# Shaping a minibinder against ribosomal protein uS3

The starting design is an 81-residue minibinder that lays a helix and a five-stranded sheet against bacterial uS3, a protein of the small ribosomal subunit. Nothing here has been made or tested, so every structure and binding effect is a computed prediction.

Target: MGQKVHPLGFRLGVFEDWNAHWFAKKSYGKELLEDFEIRKYLKNKLNNADVAKIVIEKAVDNVRVVIHSSRPGSIIGKRGQGIEQIKQELHQKLGKNIEISVQEIKDQDTNAQLVAKSIAEQLEKRVSYKRLMKKAGFAALKAGAKGIKICISGRIGGAEIARTEWLRLGSIPLHTLRCNVEYALAEALTTYGIIGVKVWICKGEY

Starting design: DNSLEVVEAFIRELAEIAREEGVELTSEIDVDEDGRPYEVIIDLRDKDGNLIGYQFNAEYYPGYIVLRAVDSTMEFPVPLN

Co-folded model of the target and the binder:
Amino acid sequence: MGQKVHPLGFRLGVFEDWNAHWFAKKSYGKELLEDFEIRKYLKNKLNNADVAKIVIEKAVDNVRVVIHSSRPGSIIGKRGQGIEQIKQELHQKLGKNIEISVQEIKDQDTNAQLVAKSIAEQLEKRVSYKRLMKKAGFAALKAGAKGIKICISGRIGGAEIARTEWLRLGSIPLHTLRCNVEYALAEALTTYGIIGVKVWICKGEY
Amino acid sequence: DNSLEVVEAFIRELAEIAREEGVELTSEIDVDEDGRPYEVIIDLRDKDGNLIGYQFNAEYYPGYIVLRAVDSTMEFPVPLN
């Protein structure tokens, strides 16, 4: 649990100078792109490992990566060889000390990434989007989610004009309550083009 | 209240930095009933088609906003004015 006062006066001092403000924005962009490179590598490397979530915690010289998967053994490998390979490859890519751990996910119906991926795969098999959204939404609520939002965009059902459809079940608080909301994105490659799938799941309050 | 304008400007600057590295940034900003951002979705796509989505939650402080990433230690203070 981090200190909650660190962004207050200390970082405001950095933003008082035009040059400091510009450098801070540049560093934020580089930080985002570094995170992108880590996640891109892991997504491609672990494509068949049912990765539900990747948490990245960065410090000055260290990067800690927590991989949440429903099949952790396929990531760990024999005697941890899988983890060591990932560690070494990320170290070569980033030049930083890498710590990796794998945690098991047992409830797939309330995991946004696995739900989004499942919807996308079924859209590629031409399953009805209305049935898909309802089935996924009710399954999440039955598994204990407080709320779920599903948004599908593209040439849905092969329609000539792209559009957005969404389903919202349960409660996803706006800003008055703290809620553990998980977001994920997946794409369905259909004969009519790409359909984007976005999922938000609220699992509970802190 | 200029919080939406400030967040949009910050995201545009991030998009320009990403574009310099060949990465396309698209975003969605969700606002509350008062028009204030509470959530920012950022999607990054490179030229090879790799796509990663991010969720940032907006936290409000006197004089600035912090955009705090979910599943990451990333946080981006954005001055209000």
């Amino acid at each position: 649990m981090g200190q909650k006062v660190h962004p207050l006066g200390f970082r405001l001092g950095v933003f008082e100078d035009w040059n400091a403000h510009w450098f801070a924005k540049k560093s934020y962009g580089k930080e985002l792109l570094e995170d992108f490179e880590i996640r891109k590598y892991l997504k491609n490397k672990l494509n068949n490992a049912d990765v539900a979530k990747i948490v990245i915690e960065k410090a000055v010289d260290n990067v800690r990566v927590v991989i949440h998967s429903s099949r952790p053994g396929s990531i760990i490998g024999k005697r941890g060889q899988g983890i060591e390979q990932i560690k070494q490859e990320l170290h070569q890519k980033l030049g930083k000390n890498i710590e990796i751990s794998v945690q098991e996910i047992k409830d797939q119906d309330t995991n946004a990434q696995l739900v989004a991926k499942s919807i996308a795969e079924q859209l590629e098999k031409r399953v009805s989007y209305k049935r898909l959204m309802k089935k996924a939404g009710f399954a999440a609520l039955k598994a204990g989610a407080k709320g779920i939002k599903i948004c599908i965009s593209g040439r849905i059902g092969g329609a000539e004009i792209a559009r957005t459809e969404w389903l919202r079940l349960g409660s996803i608080p706006l800003h008055t309550l703290r809620c553990n909301v998980e977001y994920a994105l997946a794409e369905a490659l259909t004969t009519y083009g790409i359909i984007g799938v976005k999922v938000w799941i609220c699992k509970g309050e802190y | 209240d200029n919080s939406l304008e400030v967040v949009e400007a910050f995201i545009r600057e991030l998009a320009e930095i990403a574009r310099e590295e060949g990465v396309e940034l698209t975003s969605e900003i969700d606002v509350d009933e008062d028009g204030r951002p509470y959530e920012v979705i950022i999607d990054l796509r490179d030229k090879d088609g790799n796509l990663i989505g991010y969720q940032f939650n907006a936290e409000y402080y006197p004089g600035y906003i912090v955009l705090r990433a979910v599943d990451s230690t990333m946080e981006f203070p954005v001055p209000l004015n």

The binder's helix runs along target residues K25 to L33. Its second and third strands cover a helical face of the target around L32, F36 and R39, and reach across to Y183, L185 and E187 on the target's sheet. A binder loop pairs backbone to backbone with target I56, and the last strand lies by target Y28 and H21.

Each step adds mutations to the current lead, the best design so far, and is compared with it.

## Step 1: F10L, D32T, D43A

Say we engineer F10L, D32T and D43A into the binder: gain, loss or no real change? No real change in predicted binding.

Binder L10 only grazes target Y28, and T32 eases away from target H175. On the second strand, A43 gives up the aspartate's hydrogen bond to target Y183 and salt bridge to K198, suggesting that these polar links add little overall. The starting design remains the current lead.

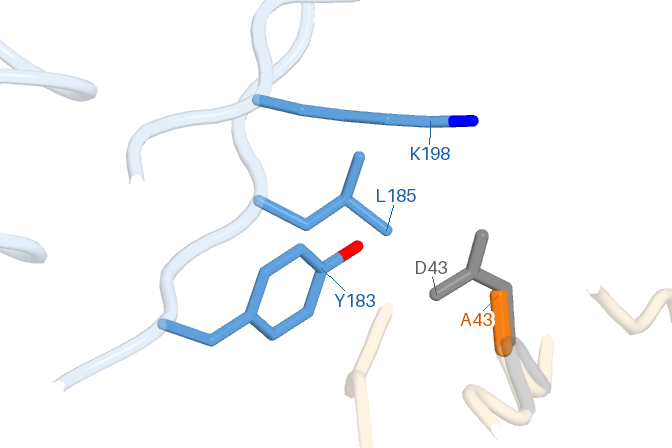
D43A beside target Y183, L185 and K198, with the old side chain gray, the new one orange and target residues blue. The close-ups each come from a single predicted structure, whose polar contacts are dashed; the description keeps to bonds found in a majority of the models.

## Step 2: L44S, R45T, F76V

Is the L44S, R45T, F76V variant going to bind worse? Yes, it is predicted to, and it is set aside.

On the binder's second strand, S44 keeps target F36 but loses L32, while T45 cannot form the arginine's salt bridge to target E187. Binder V76 still meets target Y28. Thinner hydrophobic cover and a missing charge pair are both plausible causes.

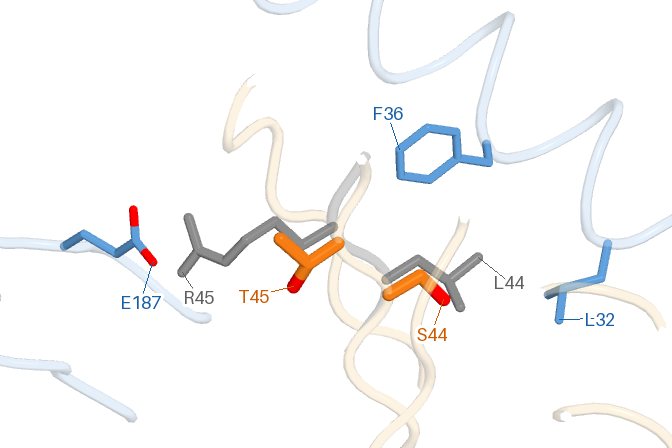
L44S and R45T with target L32, F36 and E187.

## Step 3: D43E, D46F

Could D43E and D46F give the binder a tighter hold? No, the modelled hold is looser, so neither is kept.

Binder E43 preserves the salt bridge to target K198 but loses the hydrogen bond to Y183. Binder F46 rests against target F36 and K40, without the aspartate's salt bridge to that lysine. Since step 1 tolerates lost polar links at position 43, suspicion leans toward position 46.

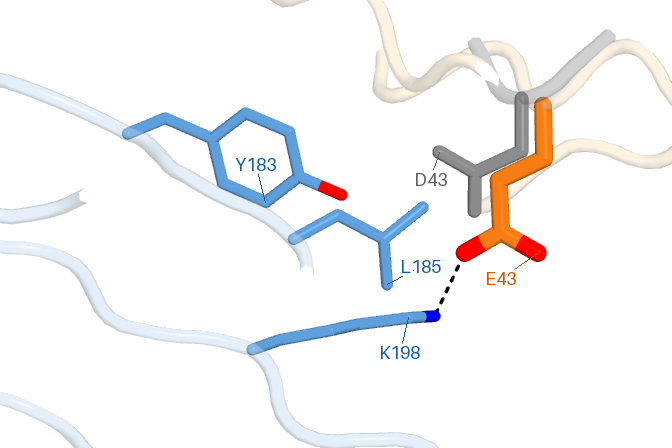
D43E with target Y183, L185 and K198.

## Step 4: Y64F, D71E, P77M

Would I regret ordering Y64F, D71E and P77M? Not really; predicted binding is about unchanged, and the current lead stands.

Binder F64 loses the tyrosine's contact with target L8 and L12, while M77 picks up L8 and a backbone hydrogen bond to target Y28. In the binder loop, E71 lets go of target V55 but retains its backbone bonds to R39 and I56, which may matter more than side-chain length.

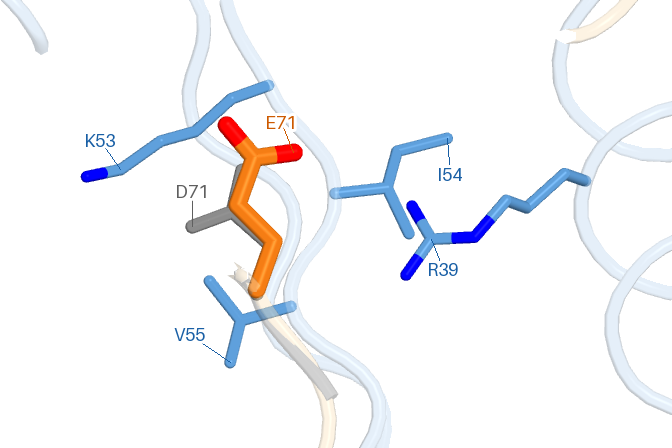
D71E with target R39, K53, I54 and V55.

## Step 5: E13D, P77M

Suppose we build in E13D and P77M: does binding rise, fall or stay put? It is computed to stay put, so the current lead does too.

On the binder helix, the shorter D13 still forms a salt bridge to target K25. Binder M77 trades proline's packing against target Y28 for a backbone hydrogen bond. Unlike proline, methionine has a backbone NH to donate, but the exchange brings no evident benefit.

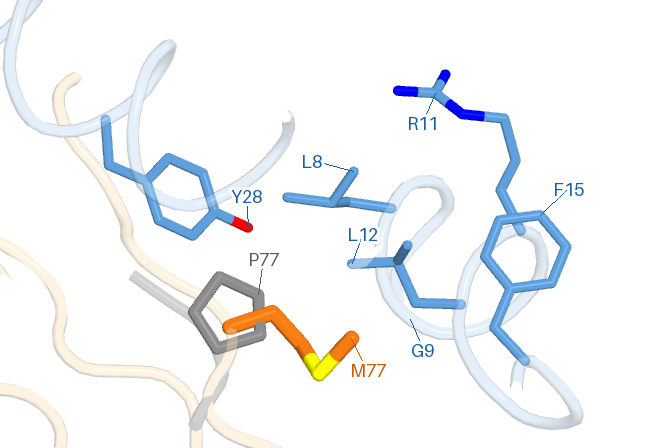
P77M with target L8, G9, R11, L12, F15 and Y28.

## Step 6: F10Y, D46T, M74P

Will F10Y, D46T and M74P weaken binding? Yes, the prediction is worse, and all are dropped.

Binder Y10 keeps target K25 but loses Y28, and T46 forfeits the salt bridge to target K40. In the loop, binder P74 touches target L32 and D35 but no longer E31. Proline also restricts the backbone next to the segment paired with the target's strand, so several changes could share the blame.

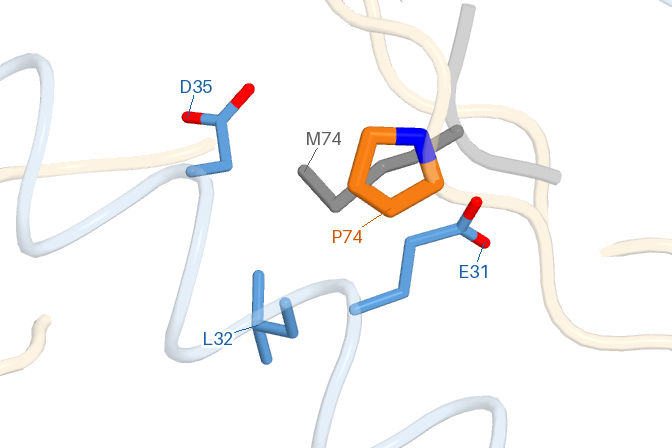
M74P with target E31, L32 and D35.

## Step 7: F10Y, D43A

Could F10Y with D43A tighten the grip? No, the predicted grip stays similar, and the current lead is retained.

Binder Y10 again loses target Y28, and A43 again gives up its links to target Y183 and K198. Tolerance of F10Y here suggests that D46T or M74P drives the loss in step 6.

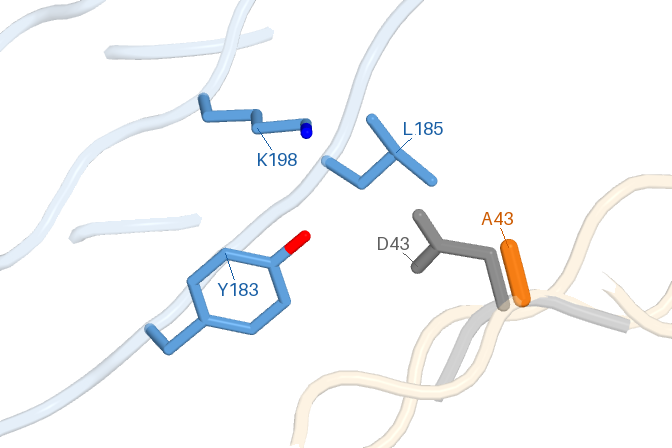
D43A with target Y183, L185 and K198.

## Step 8: G53L, R68F, P79H

Are G53L, R68F and P79H an order I'd regret? Not really; modelled binding hardly moves, and none is adopted.

Binder G53, on the third strand, just brushes target Y183, and leucine finds no lasting contact there. Binder F68 also finds no partner, while H79 sits more loosely against target H21 than proline does. Extra hydrophobic bulk seems to achieve little unless it meets the target.

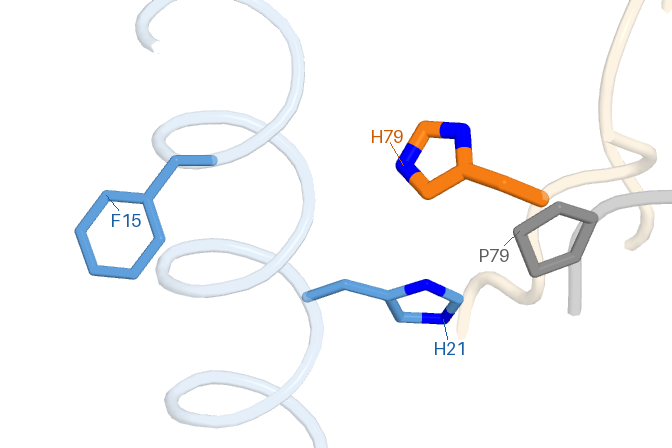
P79H with target F15 and H21.

## Step 9: F10H, I41L, Q55E

Say we introduce F10H, I41L and Q55E: gain, loss or neither? Neither, by prediction, so the current lead stays.

Binder H10 only skims target K25 and Y28. Binder L41 keeps target Y183 and adds W200. Binder E55 still lies against Y183 but, lacking glutamine's amide donor, loses the hydrogen bond to its backbone. These gains and losses may be minor or may cancel.

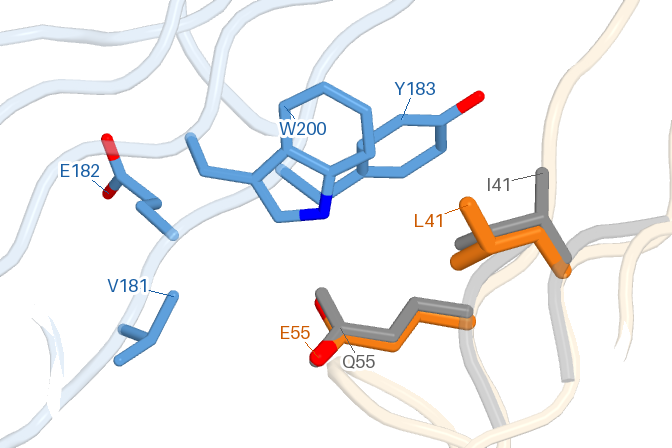
Q55E and I41L with target V181, E182, Y183 and W200.

## Step 10: N57R, P77I

Is the N57R, P77I variant going to bind worse? No, it is predicted to bind better and becomes the current lead, carrying both mutations forward.

Binder N57 has no lasting target contact, whereas the longer arginine reaches the backbone of target V181 with a hydrogen bond. Binder I77 nestles against target L8 and L12 and forms a backbone hydrogen bond to Y28. Methionine makes that bond too without a gain, so the arginine or isoleucine's hydrophobic fit is the likelier source.

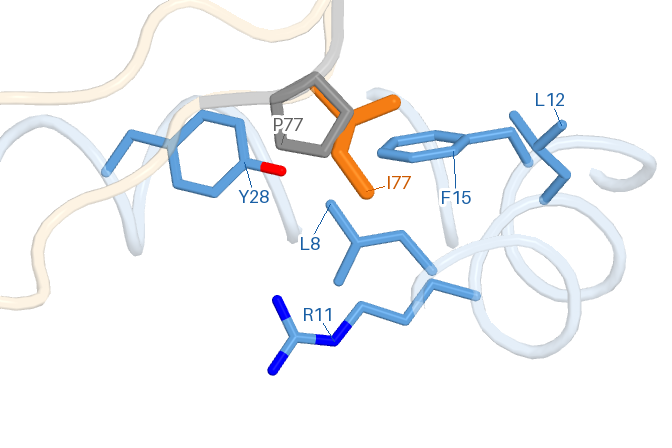
P77I with target L8, R11, L12, F15 and Y28.

## Step 11: I41T, D43F, G53F

Could I41T, D43F and G53F give a tighter hold? Yes, the computed hold is tighter, and the variant becomes the current lead with all three.

Binder F53 spreads over target Y183, A184 and L185, a patch that glycine hardly reaches. On the neighboring strand, F43 lies against target L185 and gives up the aspartate's polar links, while T41 withdraws from Y183. Aromatic cover of this largely hydrophobic patch probably outweighs the losses. Leucine at position 53 finds no such seat in step 8, so shape may matter, though neither phenylalanine is tried alone.

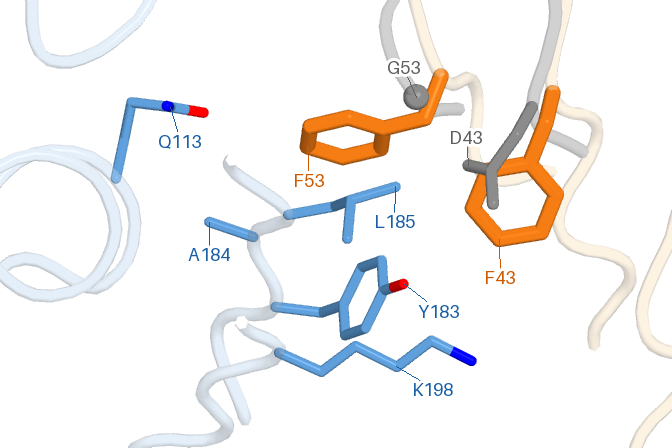
D43F and G53F with target Q113, Y183, A184, L185 and K198.

## Step 12: A18M, E39L, F43D

Would I regret ordering A18M, E39L and F43D? Probably; predicted binding gets worse, and the current lead stands.

Binder M18 reaches target G29, L32 and L33, but nearby binder I17 and V23 lose their contacts with G29 and L33, respectively. Binder position 39 stays clear of the target. The restored D43 only grazes target Y183 and L185 and does not recover its salt bridge. Losing the ring or crowding the helix could explain the decline.

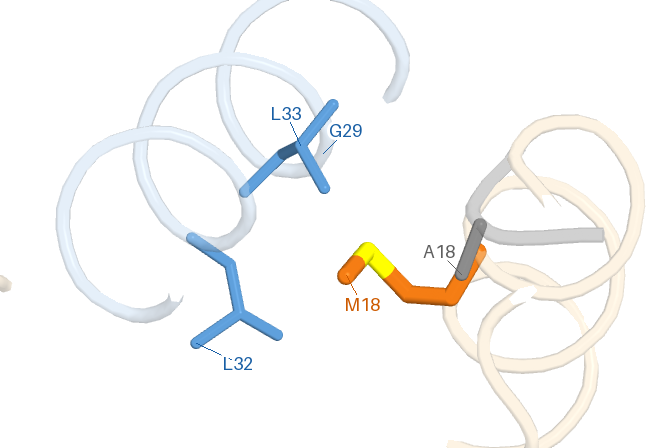
A18M with target G29, L32 and L33.

## Step 13: D46L, L51N, I52A

Suppose we engineer in D46L, L51N and I52A: gain, loss or no real change? A large predicted loss, so none is kept.

Binder L46 touches target F36 and K40 but cannot pair with the lysine's charge. On the third strand, N51 hydrogen-bonds to target E187 while losing L185 and the backbone bond to K43. Binder A52 retains only target F36, releasing R39 and K40. Together they appear to hollow out the middle of the interface.

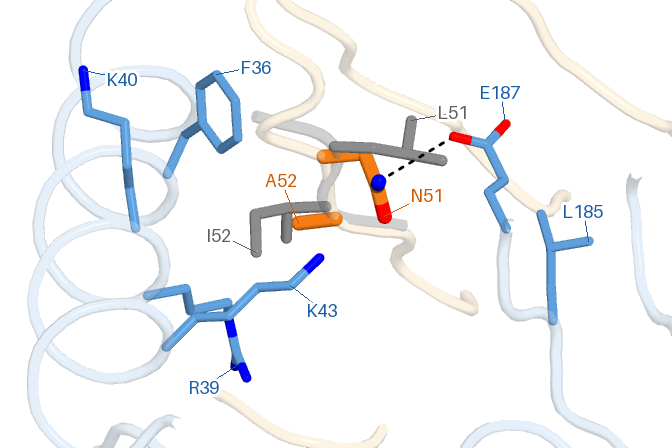
L51N and I52A with target F36, R39, K40, K43, L185 and E187.

## Step 14: L51D, T73H

Will L51D with T73H bind the target worse? Yes, far worse in the model, and the pair is discarded.

Binder D51 gains a salt bridge to target K43 but abandons L185 and E187, and binder R45 loses its bridge to E187. Binder H73 keeps the backbone pairing with target I56 but loses the hydrogen bond to K58's backbone. Alongside step 13, this suggests that a polar contact is a poor substitute for leucine at position 51.

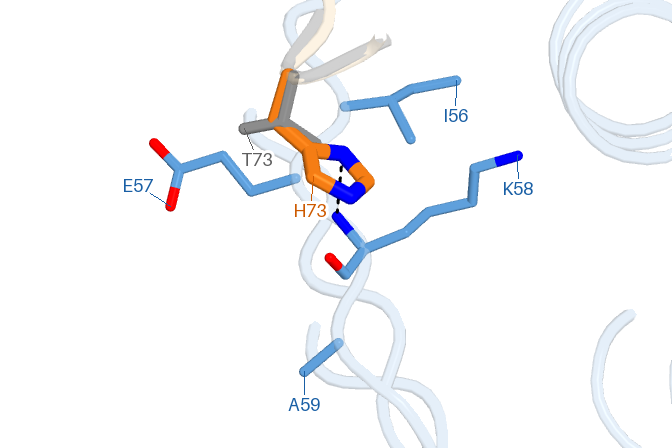
T73H with target I56, E57, K58 and A59.

## Step 15: E33G, F53T, Y54W

Could E33G, F53T and Y54W strengthen the hold? No, it is expected to loosen, so the current lead remains.

Binder position 33 has no lasting target contact either way. Binder T53 leaves target Y183, A184 and L185 largely uncovered, a plausible cost. Binder W54 keeps tyrosine's hydrogen bond to target D35 and lies against L32, F36 and R39, but loses the bond to F36's backbone.

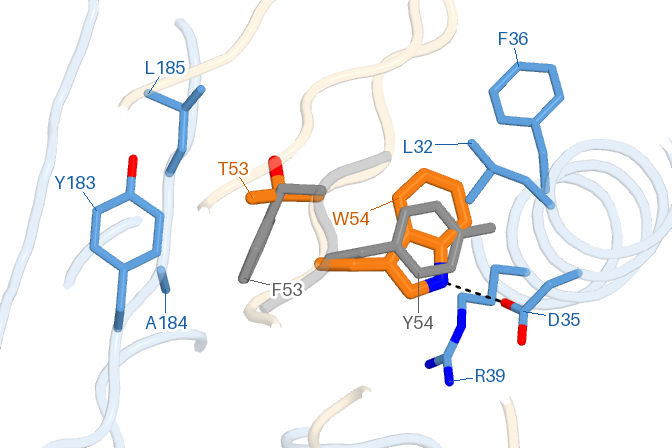
Y54W and F53T with target L32, D35, F36, R39, Y183, A184 and L185.

## Step 16: D71N, F76Y

Are D71N and F76Y something I'd regret ordering? Not really; computed binding is about the same, and the current lead is unchanged.

Binder N71 preserves the aspartate's contacts, including backbone bonds to target R39 and I56, so the charge seems dispensable. Binder Y76 stays against target Y28 and adds a hydrogen bond to its backbone, with no evident reward.

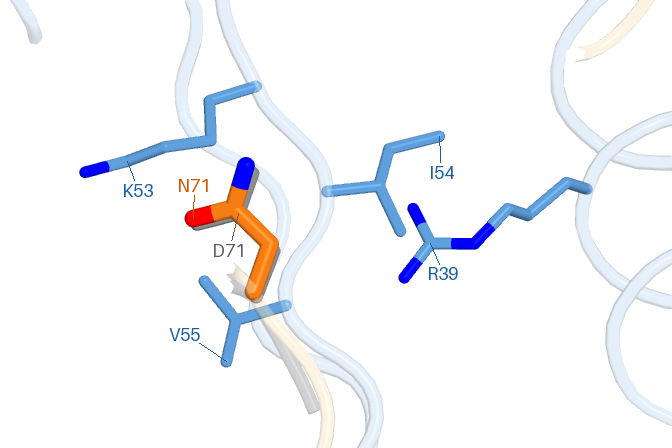
D71N with target R39, K53, I54 and V55.

## Step 17: I17V, R45G, D46P

Say we make I17V, R45G and D46P: does binding gain, lose or hold steady? It loses heavily in the prediction, and none is adopted.

Binder V17 still meets target G29. Binder G45 loses the salt bridge to target E187, P46 lets go of target F36 and K40, and binder N50 loses its hydrogen bond to target N44. Besides removing charge pairs, adjacent glycine and proline may distort the second strand.

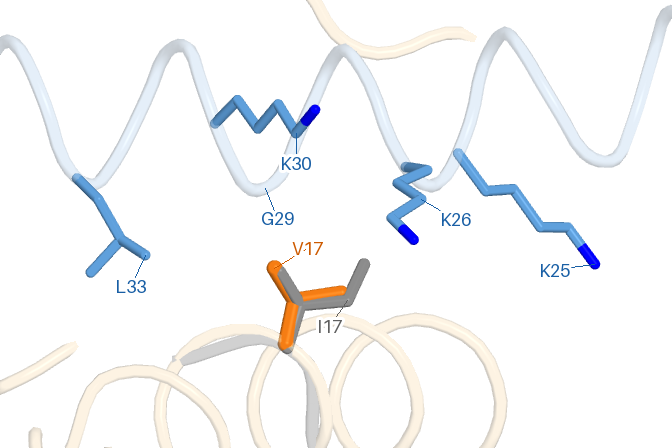
I17V with target K25, K26, G29, K30 and L33.

## Step 18: Y54W, S72V, M74V

Is the Y54W, S72V, M74V variant going to bind worse? Yes, much worse by prediction, so it is set aside.

Binder W54 again lacks the hydrogen bond to target F36's backbone. Binder V72 only grazes target I56, and V74 loses target E31 and L32 and scarcely reaches D35. Binder D71 also loses its backbone bond to target R39. The branched valines may unsettle the loop, though their effect cannot be separated from tryptophan's.

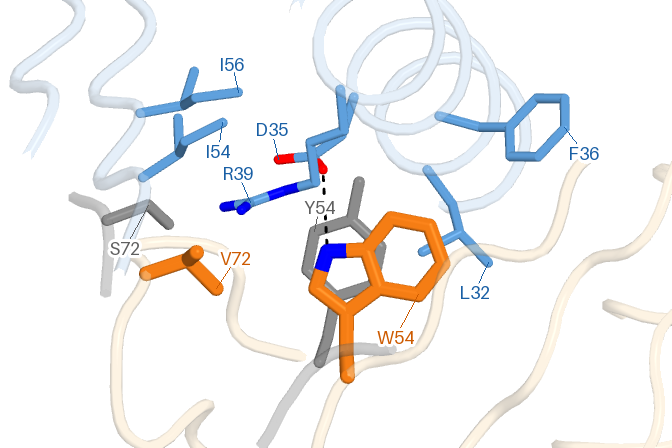
Y54W and S72V with target L32, D35, F36, R39, I54 and I56.

## What this target wants

The best design comes from step 11 and carries I41T, D43F, G53F, N57R and P77I. It is predicted to bind better than the start, with a confidently modelled interface.

Final design: DNSLEVVEAFIRELAEIAREEGVELTSEIDVDEDGRPYEVTIFLRDKDGNLIFYQFRAEYYPGYIVLRAVDSTMEFIVPLN

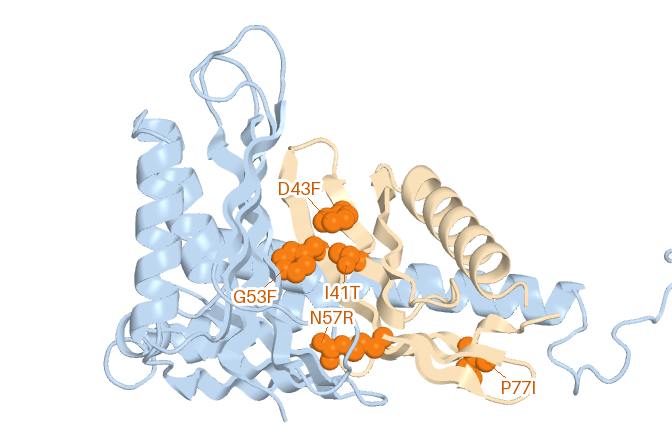
The final complex, with the target pale blue, the binder pale orange and side chains that differ from the start as orange spheres.

The predictions favor hydrophobic cover of two target surfaces. Binder F43, L51 and F53 cover the sheet around target L185, while L44, I52 and Y54 cover the helical face around target L32, F36 and R39. Tyrosine suits position 54, where it also hydrogen-bonds to the target.

They also favor keeping binder R45 opposite target E187 and D46 opposite target K40. The loop should preserve its backbone pairing with target I56, with S72, T73 and the long, flexible M74 intact. Binder R57 and I77 help as a pair, though of their new contacts only I77's backbone bond to target Y28 persists in the final model. Binder positions 10, 13 and 71 tolerate the substitutions tried.

The predictions argue against polar residues at binder position 51, smaller side chains at 44, 52, 53 or 74, tryptophan at 54, and loss of the charges at 45 and 46. Because the mutations come in groups, these patterns are firmer than the verdict on any single one.